# Exploring a minibinder's interface with a thioesterase hotdog domain

The target is an acyl-ACP thioesterase N-terminal hotdog domain-containing protein from Flavobacteriaceae, of which this sequence may be one domain.

Target sequence: MKRKFSKTFVVTKAAIDDLNHVNNVVYLQWCMDIAEQHWEERAVQSVKDEYVWVALNHYISYKAASFEGDELVIETWIVSLEGVKSERKYKIYRPKDNKTIVEAKTEWCLLKSETKRPSRVPKEIQDMF

The site spans a stretch of beta sheet, a neighboring helix and a loop near the C-terminus. The binder has 63 residues.

Starting binder: EVEIKFLAMIEDGRWKLIFISNGKWLIRIFDRKDGQWVLSEEYPATDEEIEFFKRILSEVENN

Co-folded model of the target and the binder:
């Protein structure tokens, strides 16, 4: 069973593009934001000081549009932590009508903060998730 | 539908994103305002920015 981390939020006008729906890059931002929140929730301060994550790839499947005022839930979970990488998945849905809006996946690379070079994911980080 | 994009990291409290649009590498910088990320800057990626991401990718593949 994957341990999910989730947040509920309301789509604001700032997210809306010229076509009156959520800008596609904003979905990426929401994915990055919840991934950061999940990391902040689980990681101890010493680990946060020593390491940083960089996203290398993001795959997104747009299932439906969302609009200003929609209440959405975003869920995220880690699929794997191997070598220098982590695979993380996301689902965004609208509870009012049970509509899946987005499904996404990010490939993250762990870097040492000091050198900005890839670092293998230590067991301490693996144990946090 | 699956789109593959090259993405950046958080640096100094800002999201710096690299992506390709119409065959061009672009940078978007987002700042945190009132609990939300707001687009602050958009500009063509410099060769240095592109090479940083390519170096990280190469090192990941070789490790």
């Amino acid at each position: 069973m994957k341990r999910k981390f989730s947040k509920t939020f309301v789509v604001t006008k700032a997210a809306i593009d010229d076509l009156n729906h959520v800008n596609n890059v904003v979905y990426l931002q929401w994915c990055m934001d919840i991934a950061e929140q999940h990391w902040e929730e689980r990681a101890v301060q010493s680990v946060k000081d020593e390491y940083v994550w960089v996203a290398l790839n993001h795959y997104i499947s747009y299932k439906a549009a969302s609009f200003e005022g929609d209440e959405l839930v975003i869920e995220t979970w880690i699929v794997s932590l191997e070598g220098v990488k982590s695979e993380r998945k996301y689902k965004i849905y609208r509870p009012k009508d049970n509509k899946t809006i987005v499904e996404a996946k990010t490939e993250w690379c762990l870097l040492k903060s000091e050198t900005k070079r890839p670092s293998r994911v230590p067991k301490e980080i693996q144990d946090m998730f | 539908e699956v789109e593959i994009k090259f993405l950046a990291m958080i640096e100094d409290g800002r999201w710096k994103l690299i992506f390709i649009s119409n065959g061009k590498w672009l940078i978007r910088i987002f700042d945190r305002k009132d609990g939300q990320w707001v687009l602050s800057e958009e500009y063509p990626a410099t060769d240095e920015e592109i090479e940083f991401f390519k170096r990280i990718l190469s090192e990941v593949e070789n490790n």

On the target, the sheet presents Val54 and Leu56, the helix carries Met32, Asp33 and Glu36, and the loop holds Lys116, Arg117 and Pro118. All structures here are modeled, and every verdict on binding is a prediction from those models, not a measurement.

Each candidate makes one or two swaps in the reference, the best binder so far. Only swaps that improve on the reference carry forward.

## Candidate 1: L7S and V60A

Binder Leu7 grazes target Val54 and Ala55, while binder Val60 sits against target Leu56, Val84, Lys85 and Cys109. Evaluated together, the swaps neither help nor hurt predicted binding.

Serine rests on target Ala55 and forms a backbone hydrogen bond with it, whereas alanine hardly reaches valine's former partners. Gain and loss may cancel.

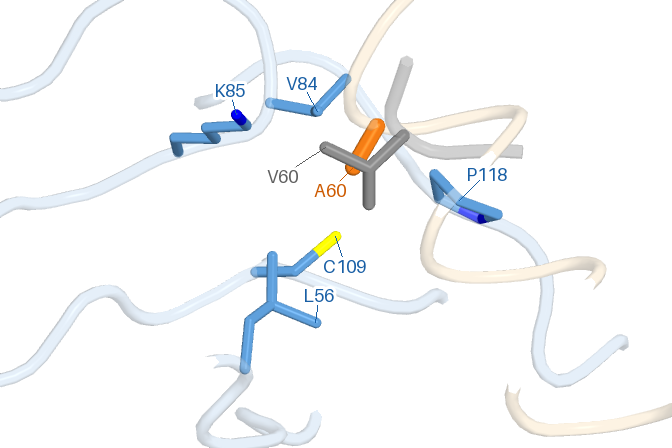
V60A, with the old side chain gray, the new one orange, and target Leu56, Val84, Lys85 and Cys109 blue. Each close-up shows one of several predicted models, with close polar atoms joined by dashes; the description keeps to bonds found in a majority of the models.

## Candidate 2: E3Y and K5R

Binder Glu3 only brushes target His58 and Tyr59, and binder Lys5 only brushes target Leu56 and Asn57. Swapped into the reference, the pair boosts predicted binding and carries forward.

Tyrosine hydrogen-bonds to target Asn57 and lies against both it and Tyr59, while arginine stays loosely engaged. Tyrosine is the likelier contributor, although neither swap is tested alone.

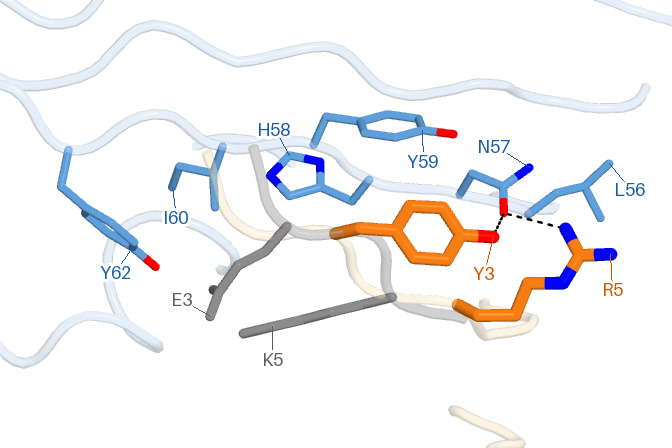
E3Y and K5R beside target Leu56, Asn57, His58 and Tyr59.

## Candidate 3: F6M and W37L

Binder Phe6 contacts target Ala55 and His58 and pairs with the Leu56 backbone. Binder Trp37 touches and hydrogen-bonds to target Asp33. In the model, these swaps help binding greatly, giving a new reference.

Methionine keeps the pairing, reaches target Leu28 and adds a backbone hydrogen bond to His58. Leucine merely grazes target Gln29, but binder Trp15 and Arg32 gain a hydrogen bond and a salt bridge, respectively, to target Glu36. Shedding bulky rings may let the surfaces settle together, though the credit cannot be divided.

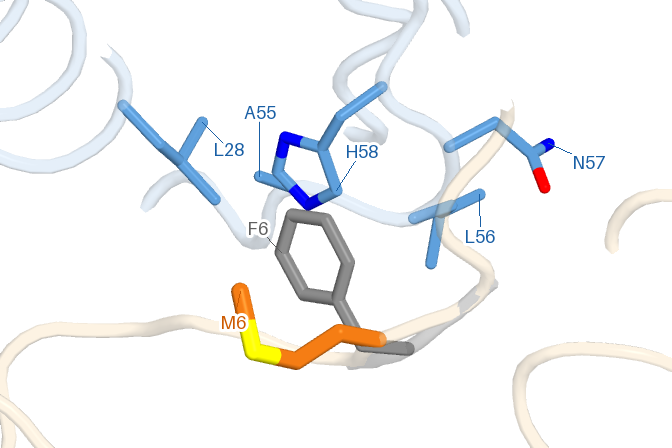
F6M among target Leu28, Ala55, Leu56 and His58.

## Candidate 4: E1F

Binder Glu1 rests on target Tyr59. On evaluation, E1F leaves predicted binding about where it was.

The ring extends its contacts to target Ile60, Ser61 and Ala104, but binder Trp15 loses its hydrogen bond to target Glu36. Extra contact at a possibly mobile chain end may be worth little.

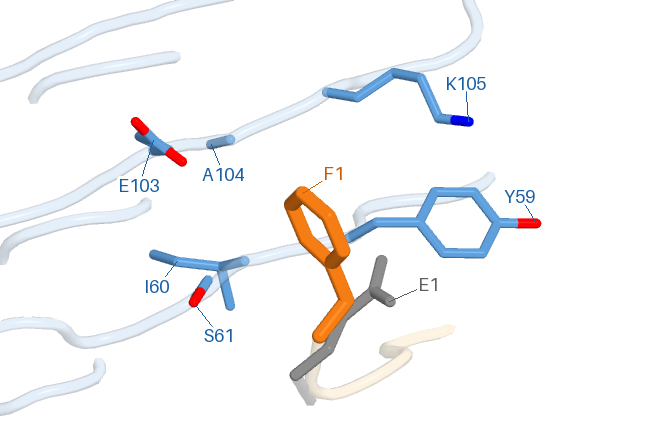
E1F near target Tyr59, Ile60, Ser61 and Ala104.

## Candidate 5: E1Q

This swap removes the side-chain charge of binder Glu1, next to target Tyr59. Placed in the reference, it impairs predicted binding.

Glutamine touches the same tyrosine, so the contacts do not explain the drop. Charge alone is also insufficient, since uncharged phenylalanine is tolerated.

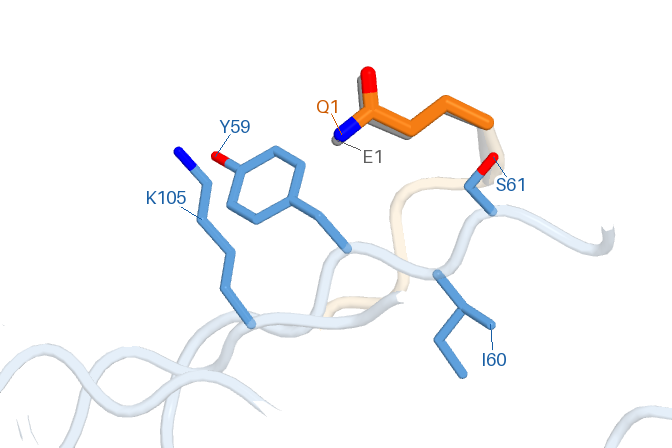
E1Q near target Tyr59, Ile60, Ser61 and Lys105.

## Candidate 6: E59R

Binder Glu59 forms a salt bridge with target Arg117 and leans on Pro118. Reversing its charge hurts modeled binding.

Arginine hydrogen-bonds to the backbone of target Thr115 and Lys116, but puts positive charge beside Arg117. Trading attraction for repulsion probably outweighs the new bonds.

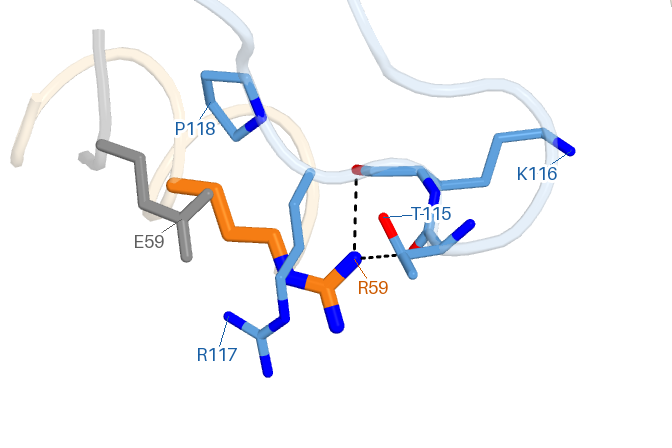
E59R with target Thr115, Lys116, Arg117 and Pro118.

## Candidate 7: Y3L and W15Y

Binder Tyr3 hydrogen-bonds to target Asn57. Binder Trp15 lies against target Met32, Glu36 and Trp108, hydrogen-bonding to the glutamate. Evaluated as a pair, the swaps hurt predicted binding badly.

Leucine still touches target Asn57 and Tyr59, but its side chain cannot hydrogen-bond. The smaller ring at binder position 15 loses both target Trp108 and the bond to Glu36. Either swap could be responsible.

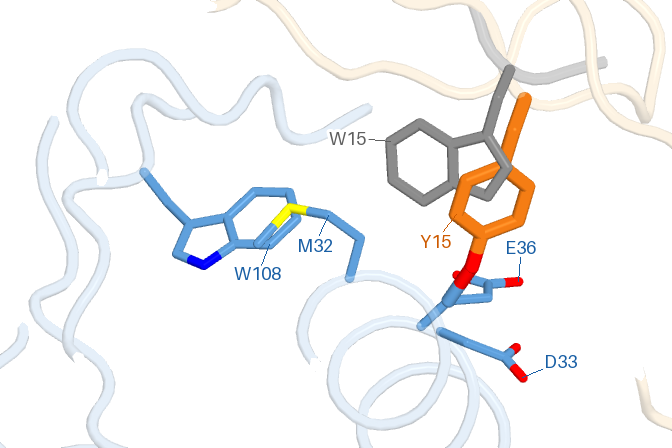
W15Y facing target Met32, Asp33, Glu36 and Trp108.

## Candidate 8: Y3W and L7I

Binder Tyr3 spans target Asn57 and Tyr59, and binder Leu7 now sits on target Val54. Introduced into the reference, the swaps sharply impair predicted binding.

Isoleucine keeps its contact with target Val54, while tryptophan keeps Tyr59 but leaves Asn57. The missing hydrogen bond is again a suspect, though isoleucine's different branching could contribute.

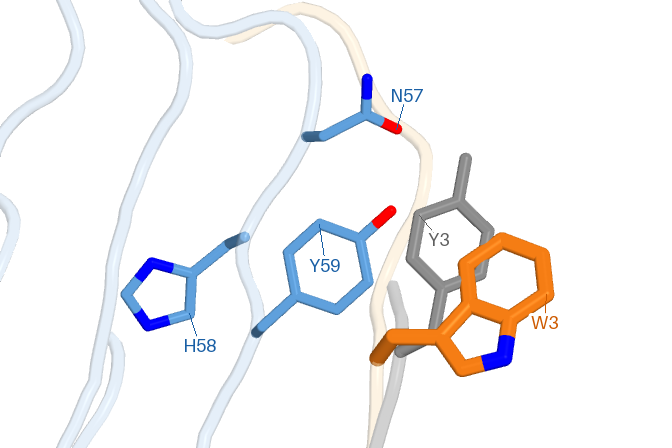
Y3W beside target Asn57, His58 and Tyr59.

## Candidate 9: I4Q

Binder Ile4 nestles against target His58, and their backbones hydrogen-bond. The prediction for I4Q is weaker binding.

Glutamine preserves the backbone bond but loses the packing, and binder Met6 loses its own bond to that histidine. A flexible amide may support this strand pairing less well than a more rigid side chain.

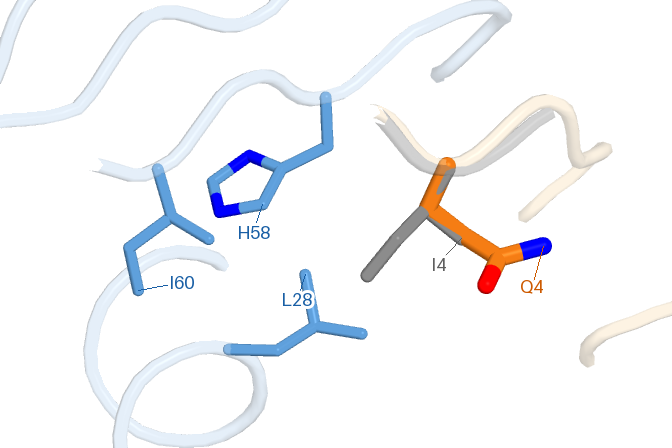
I4Q with target Leu28, His58 and Ile60.

## Candidate 10: Y3Q and L7F

The outgoing residues are binder Tyr3, bonded to target Asn57, and binder Leu7, against target Val54. Evaluation predicts neither help nor harm to binding.

Glutamine retains the hydrogen bond to target Asn57 and contact with Tyr59, while phenylalanine shifts onto target Leu56. This suggests that the bond matters more than an aromatic ring at binder position 3, although L7F could be masking a cost.

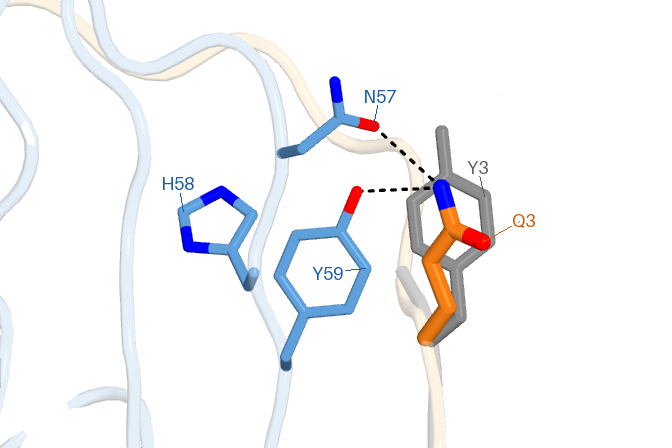
Y3Q beside target Asn57, His58 and Tyr59.

## Candidate 11: L57H

Leu57, on the binder's helix, contacts target Leu56. Swapped into the reference, L57H boosts predicted binding and is kept.

Histidine touches the same partner. Elsewhere, binder Met6, Leu7 and Leu37 gain packing against target Ala55, Leu56 and Gln29, respectively, while hydrogen bonds from binder Arg5 to target Asn57 and binder Met6 to target His58 disappear. The benefit may come from this wider adjustment, since the local contact does not explain it.

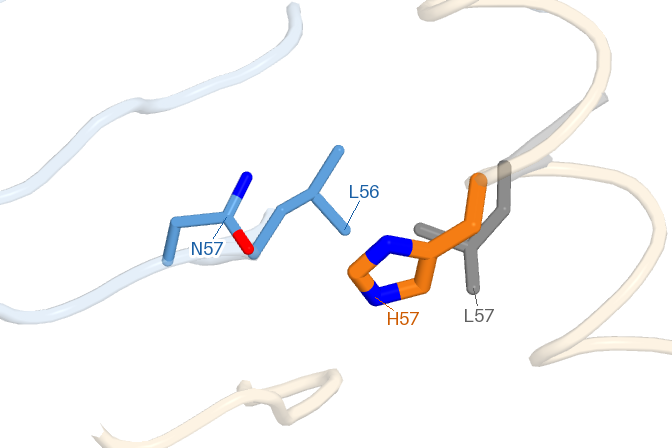
L57H near target Leu56 and Asn57.

## Candidate 12: I4H and Q36Y

Binder Ile4 pairs with target His58, and binder Gln36 hydrogen-bonds to target Thr12. In the model, these swaps look binding-neutral.

Unlike glutamine at binder position 4, histidine keeps both the packing and the backbone bond, which may explain the tolerance. Tyrosine rests on target Thr12 and bonds to the Val10 backbone instead.

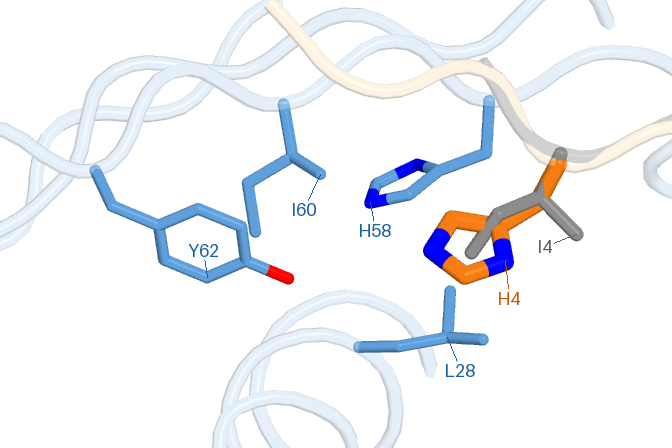
I4H among target Leu28, His58, Ile60 and Tyr62.

## Candidate 13: A8W and W15N

Binder Ala8 pairs with the backbone of target Ala55, while binder Trp15 covers target Met32, Glu36 and Trp108. Assessed together, the swaps make little difference to predicted binding.

Asparagine scarcely reaches target Glu36, but the new tryptophan keeps the backbone bond and covers target Leu28, Gln29 and Met32. One large ring on the target helix may be standing in for another.

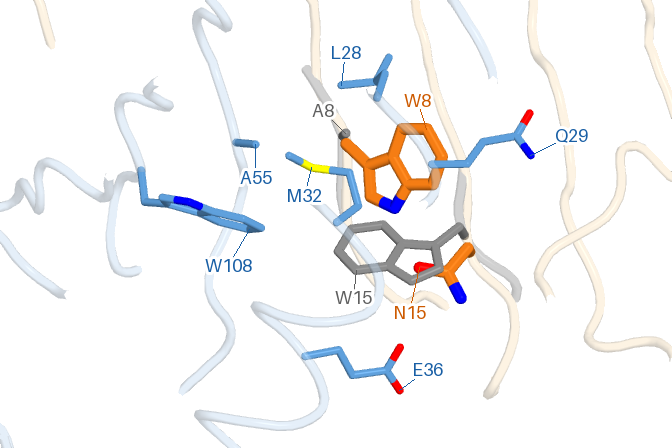
A8W and W15N with target Leu28, Gln29, Met32, Glu36, Ala55 and Trp108.

## Candidate 14: R55K

Binder Arg55 hydrogen-bonds to the backbone of target Lys116, close to the positive Arg117. Placed in the reference, lysine leaves predicted binding essentially unaltered.

The hydrogen bond goes and the like charges remain close, suggesting that this bond contributes little.

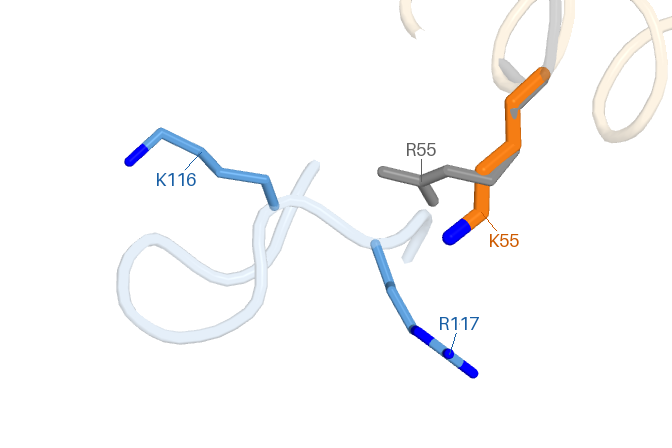
R55K beside target Lys116 and Arg117.

## Candidate 15: F30I

Phe30, on the binder's fourth strand, leans on target Gln29. F30I appears neutral for modeled binding.

Isoleucine maintains that contact, so a smaller hydrophobic group seems sufficient. Binder Trp15 also loses its hydrogen bond to target Glu36 without evident cost.

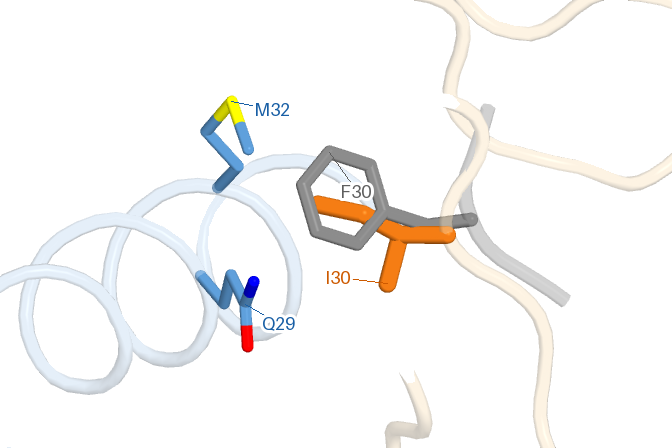
F30I near target Gln29 and Met32.

## Candidate 16: I56D and H57M

Binder Ile56 and His57 both press against target Leu56, and the isoleucine also meets target Pro118. On evaluation, the pair severely hurts predicted binding.

The model cannot place this binder reliably, so there are no new contacts to interpret. Burying aspartate's charge against a nonpolar patch is a plausible cause, but H57M is not cleared.

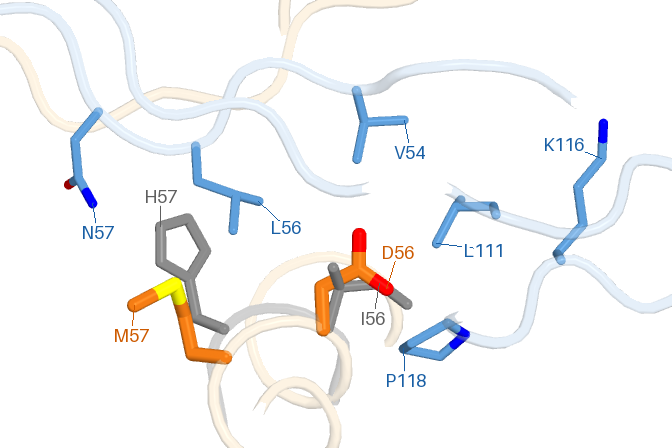
I56D and H57M with target Val54, Leu56, Leu111 and Pro118.

## Candidate 17: R55F

Phenylalanine replaces binder Arg55, which bonds to the backbone of target Lys116. Swapped into the reference, it does not appreciably alter predicted binding.

The ring lies against target Arg117 and Pro118, removing both the hydrogen bond and the repulsion. These effects may balance, or the position may simply matter little.

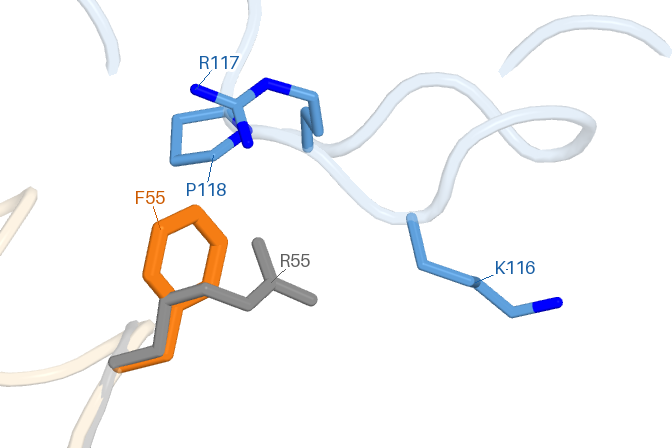
R55F beside target Lys116, Arg117 and Pro118.

## Candidate 18: Y3L and W15K

Binder Tyr3 bonds to target Asn57, and binder Trp15 contacts target Met32, Glu36 and Trp108. The model indicates much weaker binding for this pair.

Leucine again forfeits the hydrogen bond. Lysine forms a salt bridge with target Glu36, but tryptophan's packing is gone, and binder Arg32 loses its own bridge to that glutamate. Both swaps may cost something, and neither is isolated.

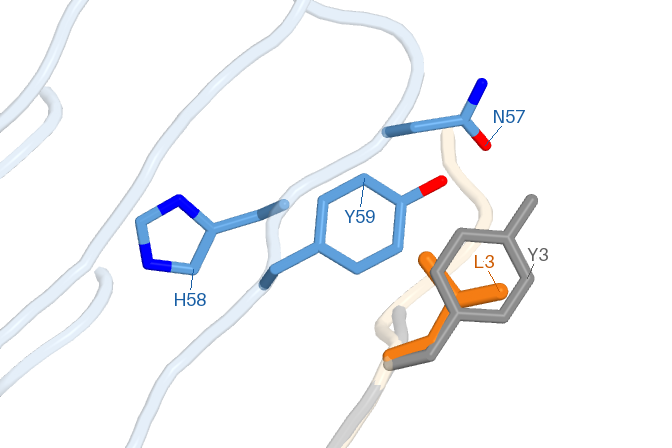
Y3L beside target Asn57, His58 and Tyr59.

## Candidate 19: Q36E

Gln36, on the binder's fifth strand, hydrogen-bonds to target Thr12. Evaluated alone, Q36E neither helps nor hurts predicted binding.

Glutamate loses that bond and only skims target Trp30, so the bond appears dispensable.

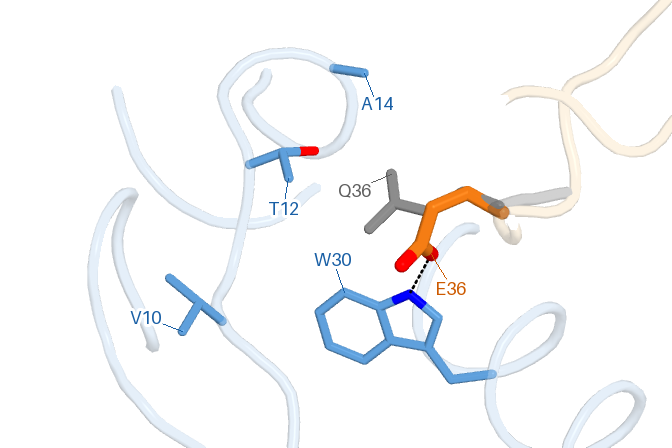
Q36E near target Val10, Thr12, Ala14 and Trp30.

## The design with E3Y, K5R, F6M, W37L and L57H

Candidate 11 is the best overall. It is predicted to bind far better than the starting design, and its interface is modeled with confidence.

Final binder: EVYIRMLAMIEDGRWKLIFISNGKWLIRIFDRKDGQLVLSEEYPATDEEIEFFKRIHSEVENN

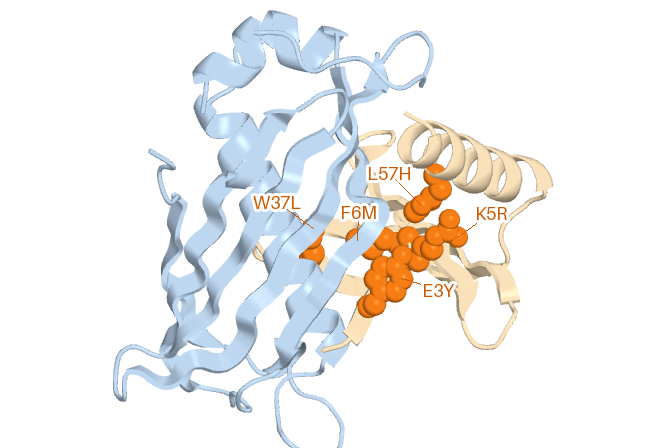
The final complex, with the target pale blue, the binder pale orange and side chains that differ from the start as orange spheres.

## What this target wants from a binder

The predictions favor backbone pairing along the target's sheet, with binder Val2, Ile4, Met6 and Ala8 bonded to target Ile60, His58, Leu56 and Ala55, respectively. At binder position 3 they favor a side chain that hydrogen-bonds to target Asn57, as tyrosine and glutamine do, although all that evidence comes from paired swaps. Position 4 appears to need packing against target His58. Methionine at 6 and leucine at 37 are favored together over the original aromatics.

Against the target helix, the better-modeled designs place a tryptophan over target Met32, from binder position 15 or 8, and binder Arg32 near target Asp33 and Glu36. On the binder's helix, they keep nonpolar Ile56 and Val60 against target Leu56, prefer histidine to leucine at 57, and offer an acid at 59 to target Arg117. Binder positions 30, 36 and 55 tolerate the alternatives tried.

The predictions argue against positive charge at binder position 59 and glutamine at 1 or 4. Less certainly, because the swaps are paired, they also disfavor an acid at 56, leucine or tryptophan at 3, and removing binder Trp15 without replacing its packing.